A loop tryptophan, with a binder methionine and phenylalanine resting against it, is the landmark of this site. The target is a bacterial glycoside hydrolase family 42 N-terminal domain-containing protein, and the design is a 63-residue minibinder. Every structure and binding verdict here is computed, not measured.

Target: MGVAFDDGSNPVAHGPAPFPSATPIAGVNFDVSRRLDDSALDALVGNGVSWIALIPYGRQPRFDIAEIQLRPTNGRWGETDVGLSEITSRARARGIRTLLKPHVWLLEEVPGEWRGTISFDTETEWQDWEADYCLFILHHAELAQSNDVDMFSVGVELHRAVSDRPDFWRELIERYGWFMMVPSPTGPTGIEN

Starting binder and first incumbent: MKKKKKLVKEPQSDAVFSDKPVEELAKDKEEEGKGMNVKHKSYKKLGENLYVLNLQSTFEIDV

Predicted structure:
């Protein structure tokens, strides 16, 4: 498992950087719906792409239902464990760096609600959600470490959850923040940069 | 008593490797946006089965 953090500040605790849907890194999100062939990565290199962001989804039924389900072997190929591992390895062989940034996908559309409005009325619901979220993040942080992913994000666009549950996010980052990125003591910090 | 809100517009670029035609990919991205009001702005073909879609999401956050 690994957890993203910057080198002296907690992006979750400081707000804006982990909450926008994209941080400008010279690169693109890379959405792979079937098994990749090398021509796709060669085309990215040929167009000057040096970073790709890979987005596995934890599926939550609604913004206010405290449940996150993982699909590590089924779903779009590029979000599966095998797909993420293969894309990462083949991208690295081409000098393309990788960011793994798991997202929560809300299955039911409710107008005005999105992952940034995930919230619950009771402490029990929050604790259930936080337990699922930890498992979701741990699963992908371990995958990121196993595949030498260059950067890992512990939360994307979870605005209400961060503002309502600051102790949870602080503990999550403290518990896992060094795990994935720490062994890079030179140049890059081994954290979310 | 209403909480203060801020409207955010976020651009993003998705490189999509898929067998689907680009028009369907753009529609899928807009439908996947949920409450983020995702709009497809433009695309560029980078290779066989590979498009970059330029998207913009618009959403509110509490401040």
């Amino acid at each position: 498992m690994g957890v993203a953090f910057d080198d002296g500040s907690n992006p979750v605790a400081h707000g804006p950087a982990p909450f926008p849907s994209a941080t400008p890194i010279a690169g693109v999100n890379f959405d792979v719906s079937r098994r990749l062939d090398d021509s796709a990565l060669d085309a990215l290199v040929g167009n000057g792409v040096s970073w790709i962001a890979l987005i596995p989804y934890g599926r939550q039924p609604r913004f206010d239902i405290a449940e996150i389900q993982l699909r590590p072997t089924n779903g779009r190929w590029g979000e599966t464990d095998v797909g993420l591992s293969e894309i990462t390895s083949r991208a690295r062989a081409r000098g393309i760096r990788t960011l793994l940034k798991p997202h929560v996908w809300l299955l039911e559309e409710v107008p005005g609600e999105w992952r940034g409005t995930i919230s619950f009325d009771t402490e029990t619901e929050w604790q259930d959600w936080e337990a699922d979220y930890c498992l979701f993040i741990l699963h992908h942080a371990e995958l990121a470490q196993s595949n030498d992913v260059d950067m890992f994000s512990v939360g994307v666009e979870l605005h209400r959850a961060v503002s309502d549950r600051p102790d949870f996010w602080r503990e999550l980052i403290e518990r896992y923040g060094w795990f994935m990125m720490v062994p890079s003591p030179t140049g890059p910090t081994g954290i979310e940069n | 008593m209403k909480k203060k809100k801020k409207l955010v517009k976020e651009p993003q670029s998705d490189a999509v490797f898929s067998d689907k035609p680009v028009e369907e990919l753009a529609k899928d991205k807009e439908e996947e946006g949920k409450g983020m009001n995702v709009k497809h702005k433009s695309y560029k073909k980078l290779g066989e089965n590979l498009y970059v879609l330029n998207l913009q999401s618009t959403f509110e956050i509490d401040v």

## Trial 1: Helix proline

Swap E to P at position 32 and predicted binding ends up far weaker. The glutamate salt-bridges target R76 and leans on W105, whereas the variant has no reliable pose. Proline removes the charge and probably distorts the binder's helix.

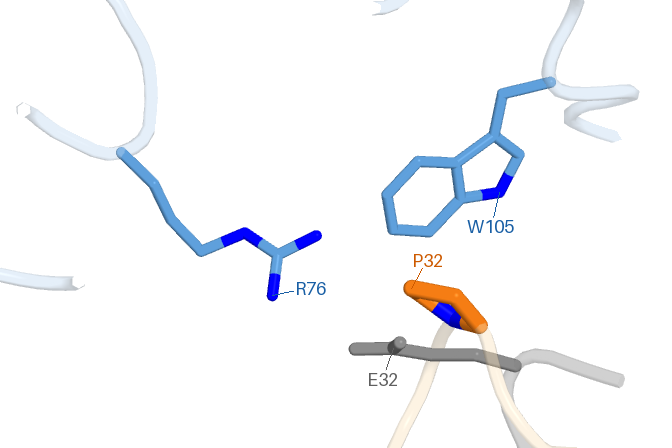
E to P at position 32 overlaid near target R76 and W105, with the old side chain gray, the new orange and the target blue. Throughout, dashed lines are the polar contacts of just the one model drawn; the text follows the consensus of the predictions, so the two can differ.

## Trial 2: Around the helix

With K to A at position 29, E to D at 31, G to A at 35 and I to M at 61, modelled binding is greatly diminished. The pose moves, the salt bridge to target D31 disappears, and binder M61 only grazes target H159. Position 35 trades a backbone hydrogen bond with target E113 for packing on W114, apparently too little compensation.

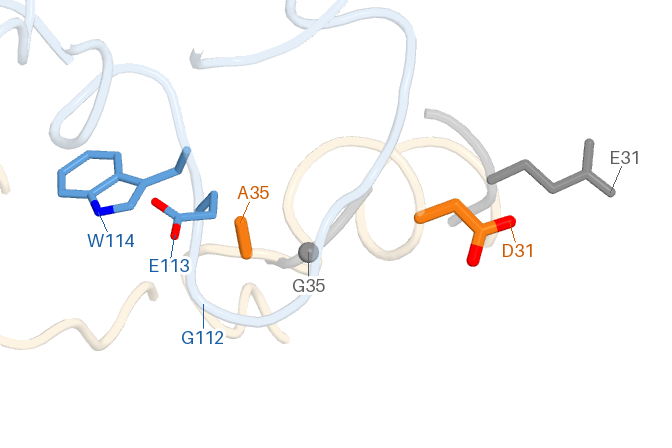
G to A at position 35 and E to D at 31, with target E113 and W114.

## Trial 3: First-strand phenylalanine

For F to L at position 17, G to A at 35, S to A at 57 and E to R at 60, predicted affinity is much lower. No convincing pose emerges. Binder F17 nestles among target V32, R34, L36 and A40, a patch leucine may underfill, though the other changes could contribute.

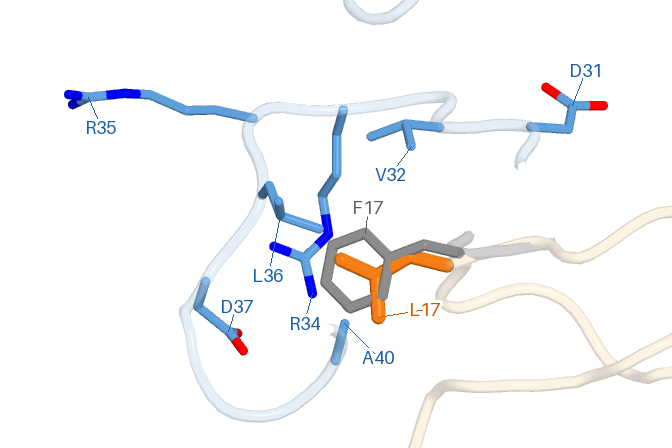
F to L at position 17 overlaid near target V32, L36 and A40.

## Trial 4: First-strand alanine

The variant with A to L at position 15, E to S at 32, F to V at 59 and D to H at 62 is predicted to bind far more weakly. Its placement is uncertain. Leucine may crowd target V28 and F30, where alanine fits, while the shortened side chains may miss target R76 and W114.

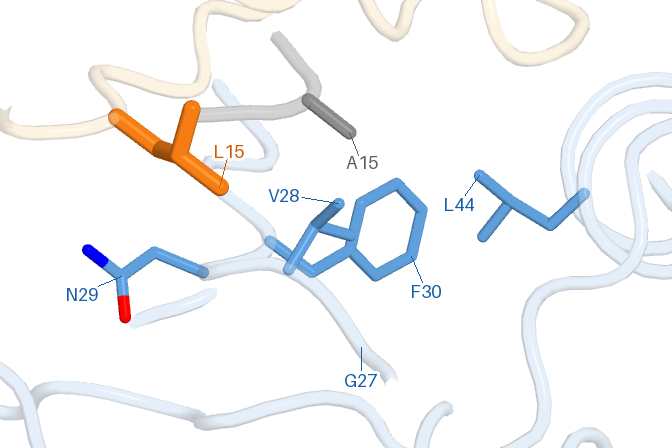
A to L at position 15 overlaid near target V28 and F30.

## Trial 5: Two loops, two strands

Modelling P to V at position 11, G to S at 35, N to H at 49 and F to L at 59 suggests much poorer binding. Binder N49 hydrogen-bonds target R34, and binder F59 meets target W114. Losing that aromatic pairing could matter, but there is no dependable pose to check.

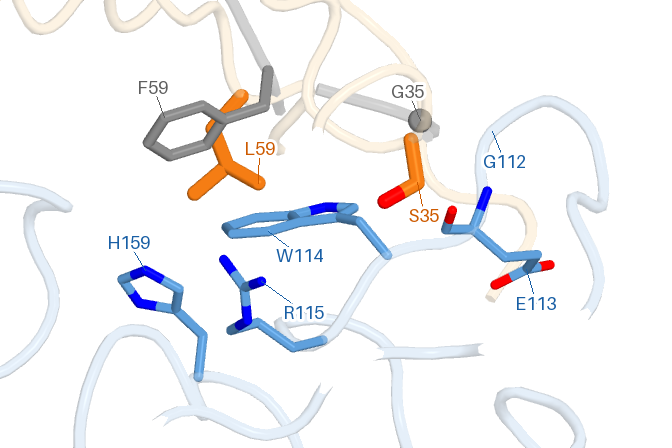
G to S at position 35 and F to L at 59 overlaid near target W114 and H159.

## Trial 6: A leucine pair

The predicted outcome of Q to I at position 12, E to G at 32, L to N at 46 and L to K at 50 is a large loss of binding. The pose is unresolved. The original leucines cover the target helix at A40, L44 and N47, and lysine likely suits its greasy part poorly. Glycine also cannot salt-bridge target R76.

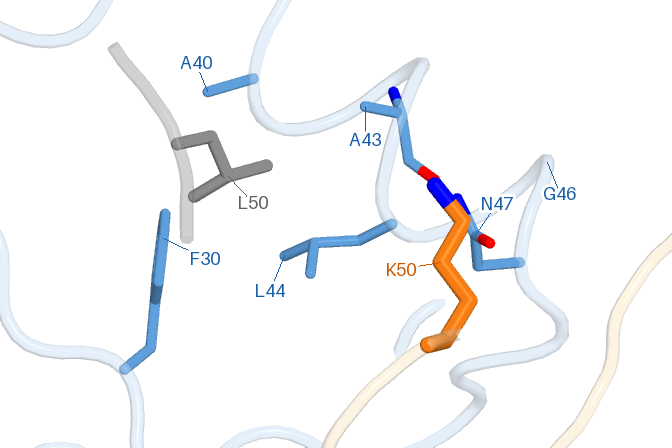
L to K at position 50 overlaid near target A40 and L44.

## Trial 7: Loop serine

Swap G to S at position 35 and predicted binding ends up stronger. Its backbone hydrogen bond moves from target E113 to E109 as the pose shifts, while binder N49 releases target R34. Serine may favor a better-seated loop. This becomes the incumbent.

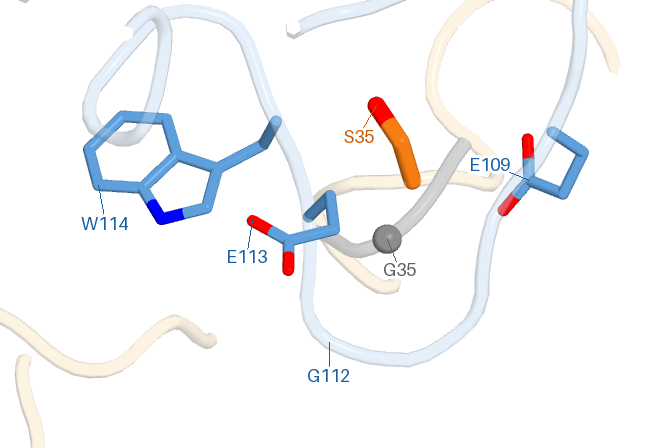
G to S at position 35, with target E109 and E113.

## Trial 8: Longer strand residues

With P to V at position 11, S to Q at 13, A to R at 15 and F to V at 59, computed binding drops sharply. The binder shifts: position 13 loses its backbone bond to target N29, 15 its bond to target D31, and 59 its contact with target W114. Long side chains may pry the paired strands apart.

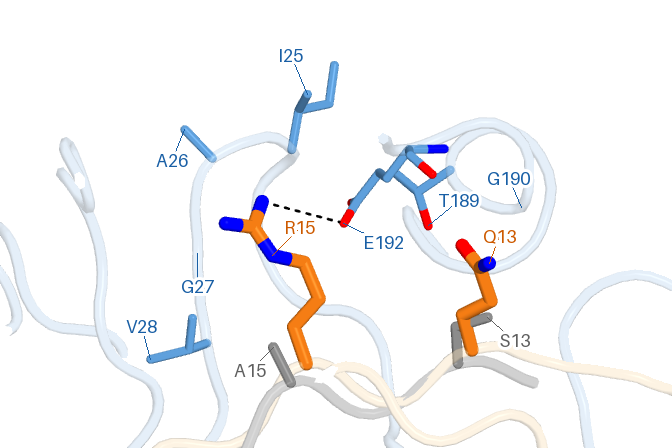
A to R at position 15 and S to Q at 13 overlaid near target A26 and V28.

## Trial 9: Polar swaps

For E to D at position 10, S to Q at 13, S to D at 18 and K to R at 34, expected affinity is far below the incumbent's. The original serines hydrogen-bond target N29 and S33, and the lysine touches target E109. Without a trustworthy new pose, the cause stays open.

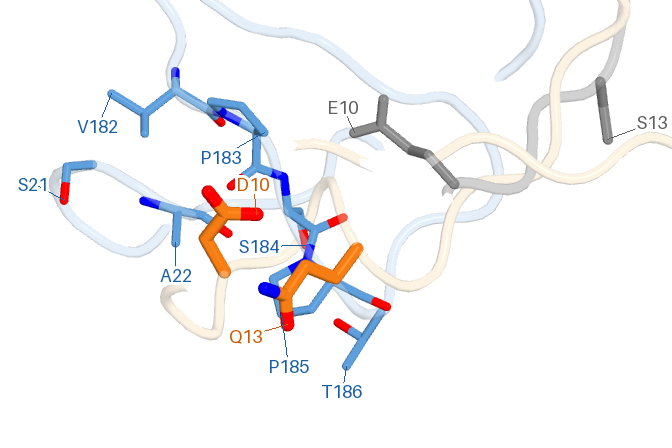
E to D at position 10 and S to Q at 13 overlaid near target P183 and S184.

## Trial 10: Along the first strand

The variant with A to I at position 15, F to M at 17, D to G at 19 and F to R at 59 is a much weaker binder in prediction. It cannot be placed confidently. Removing two interface rings and the salt bridge to target R34 plausibly strips away too much.

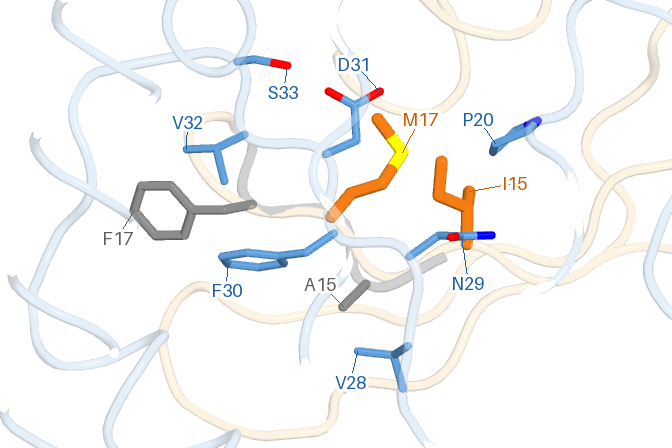
F to M at position 17 and A to I at 15, with target V28, F30 and V32.

## Trial 11: Amino-terminal lysine

Modelling K to R at position 3 suggests far poorer binding. The incumbent's lysine has no stable target contact, and the variant has no clear pose. The contacts do not explain this one.

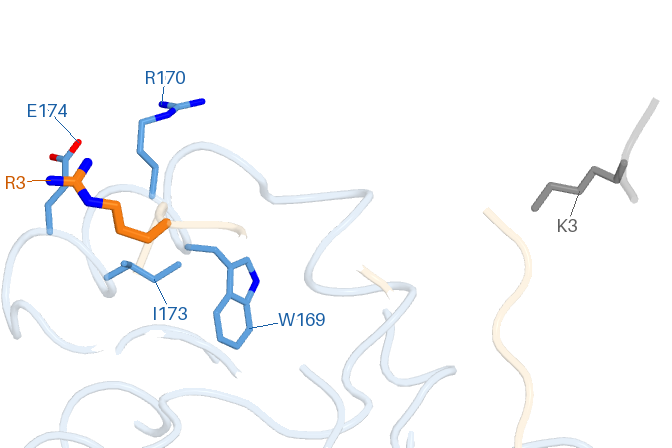
K to R at position 3 overlaid near target W169 and R170.

## Trial 12: Rearranged charges

The computed outcome of D to H at position 14, E to L at 32, K to D at 34 and S to N at 35 is a large binding loss. Binder D34 gains a salt bridge to target R115. That apparently cannot offset the changed residues losing the bridge to target R76 and hydrogen bonds to N29 and E109.

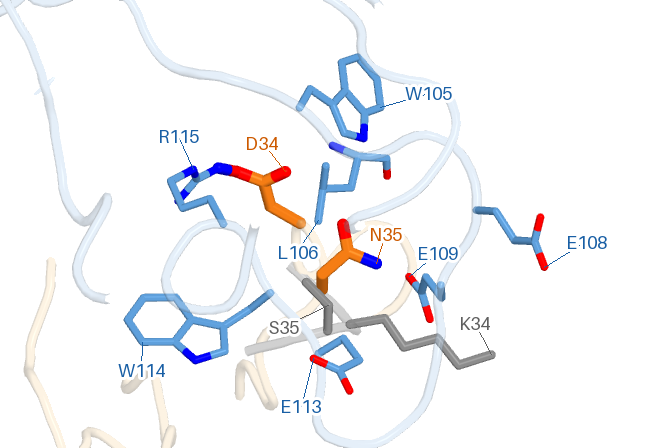
S to N at position 35 and K to D at 34, with target E109 and R115.

## Trial 13: Neighboring acids

Swap E to A at position 10 and predicted binding ends up much weaker. Binder E10 sits near target E157, so removing it should ease repulsion. Yet no reliable pose results, which the contacts leave unexplained.

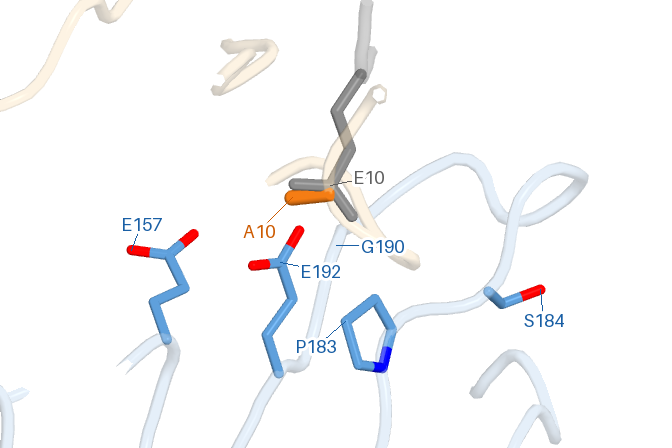
E to A at position 10 overlaid near target E157.

## Trial 14: Leucine and phenylalanine exchanged

With D to P at position 19, E to G at 32, L to F at 50 and F to L at 59, modelled binding is greatly diminished. The pose is uncertain. Target R34 and R76 both lose their acidic partners, and phenylalanine may crowd target A40 and L44.

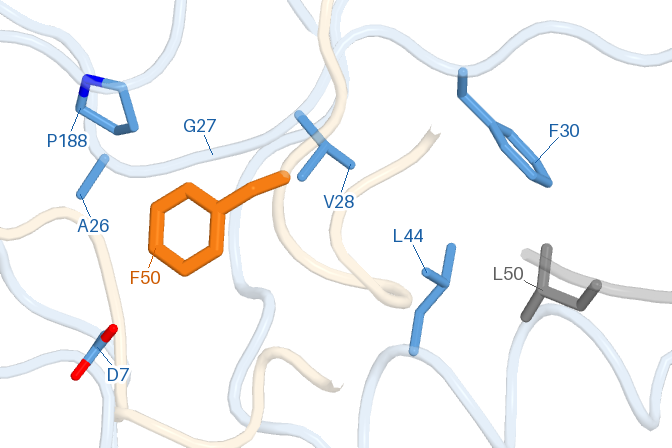
L to F at position 50 overlaid near target F30 and L44.

## Trial 15: Strand substitutions

For E to A at position 10, P to E at 11, S to T at 13 and H to V at 40, predicted affinity is higher. Binder T13 keeps the backbone bond to target N29 and adds packing against V28, plausibly through its extra methyl. The other three make no lasting target contact, but no change is isolated as the cause. Binder A10 fares badly alone, so context evidently matters. All four join the incumbent.

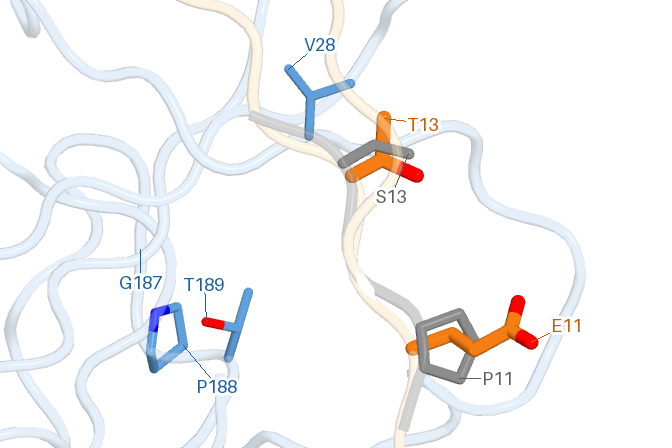
S to T at position 13 and P to E at 11, with target V28 and P188.

## Trial 16: Acids to amides

The variant with D to Q at position 14, E to Q at 32, L to H at 46 and I to Y at 61 is predicted to be far weaker than the incumbent. Binder H46 gains a hydrogen bond to target N47, but the pose shifts and binder T13 leaves target V28. Binder Q32 still touches target W105 without bridging R76, hinting that its lost charge matters.

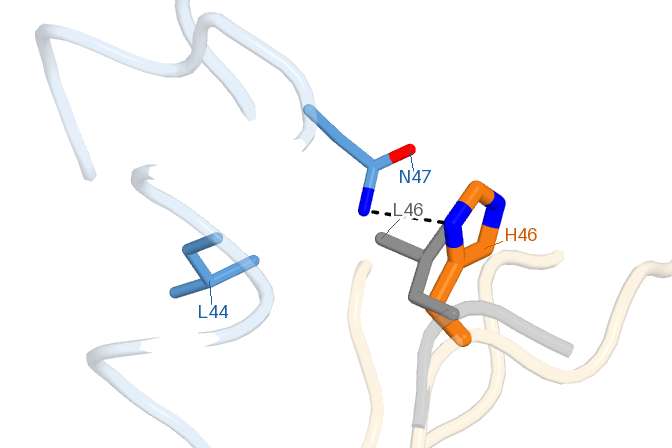
L to H at position 46, with target L44 and N47.

## Trial 17: Loop arginine

Modelling K to R at position 34 suggests much poorer binding. This lysine has no persistent target contact in the incumbent, and the variant lacks a credible pose, so the contacts offer no reason.

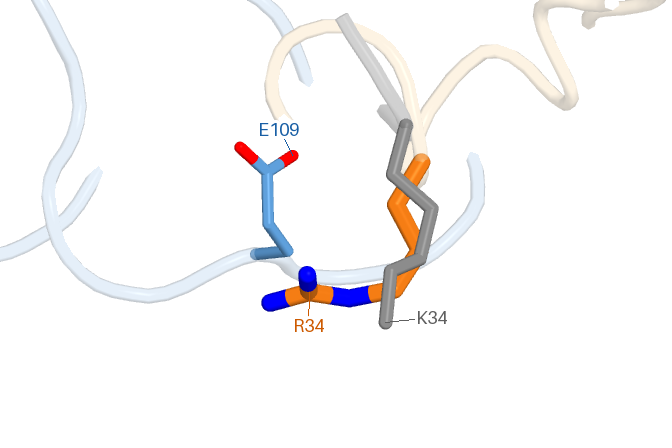
K to R at position 34, with target E109.

## Trial 18: Across the interface

The expected outcome of T to V at position 13, S to M at 35, L to Q at 46 and F to L at 59 is a large loss of binding. Valine preserves threonine's contacts, but the binder shifts and its L59 and I61 both lose target W114. That likely outweighs new polar contacts with target N47 and E109.

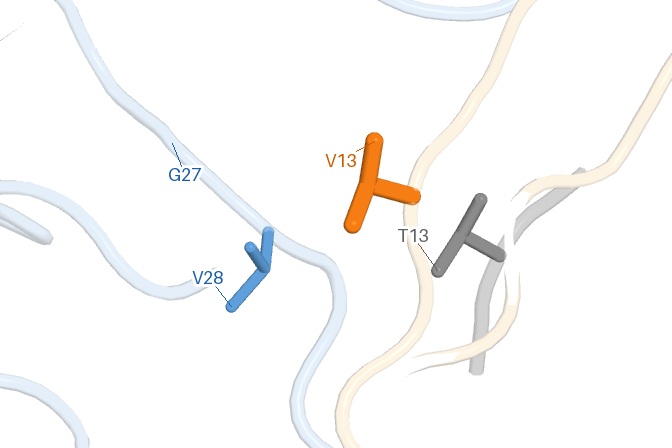
T to V at position 13, with target G27 and V28.

## What this target wants

The best design comes from trial 15 and is predicted to bind far better than the start. It carries E to A at position 10, P to E at 11, S to T at 13, G to S at 35 and H to V at 40.

Final binder: MKKKKKLVKAEQTDAVFSDKPVEELAKDKEEEGKSMNVKVKSYKKLGENLYVLNLQSTFEIDV

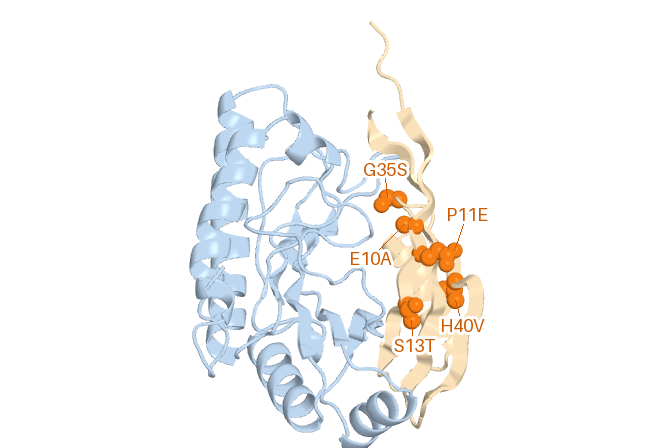
The final complex, with the target pale blue, the binder pale orange and changed side chains as orange spheres.

The predictions favor a binder strand pairing with the target backbone at N29, D31 and S33. Keep binder T13 and A15 compact against target V28, and binder F17 aromatic against target V32, L36 and A40. Binder L50 supplies a hydrophobic contact with the target helix, while binder M36, F59 and I61 surround target W114.

They also favor complementary charges, with binder D19, K29, E32 and D62 facing target R34, D31, R76 and R160 respectively, plus serine at binder position 35.

Predicted binding falls in every variant that enlarges binder A15, removes the ring at 17 or 59, or neutralizes E32, so avoid those moves, remembering that most are tested only in combination. Even lysine to arginine at binder position 3 or 34 is disfavored.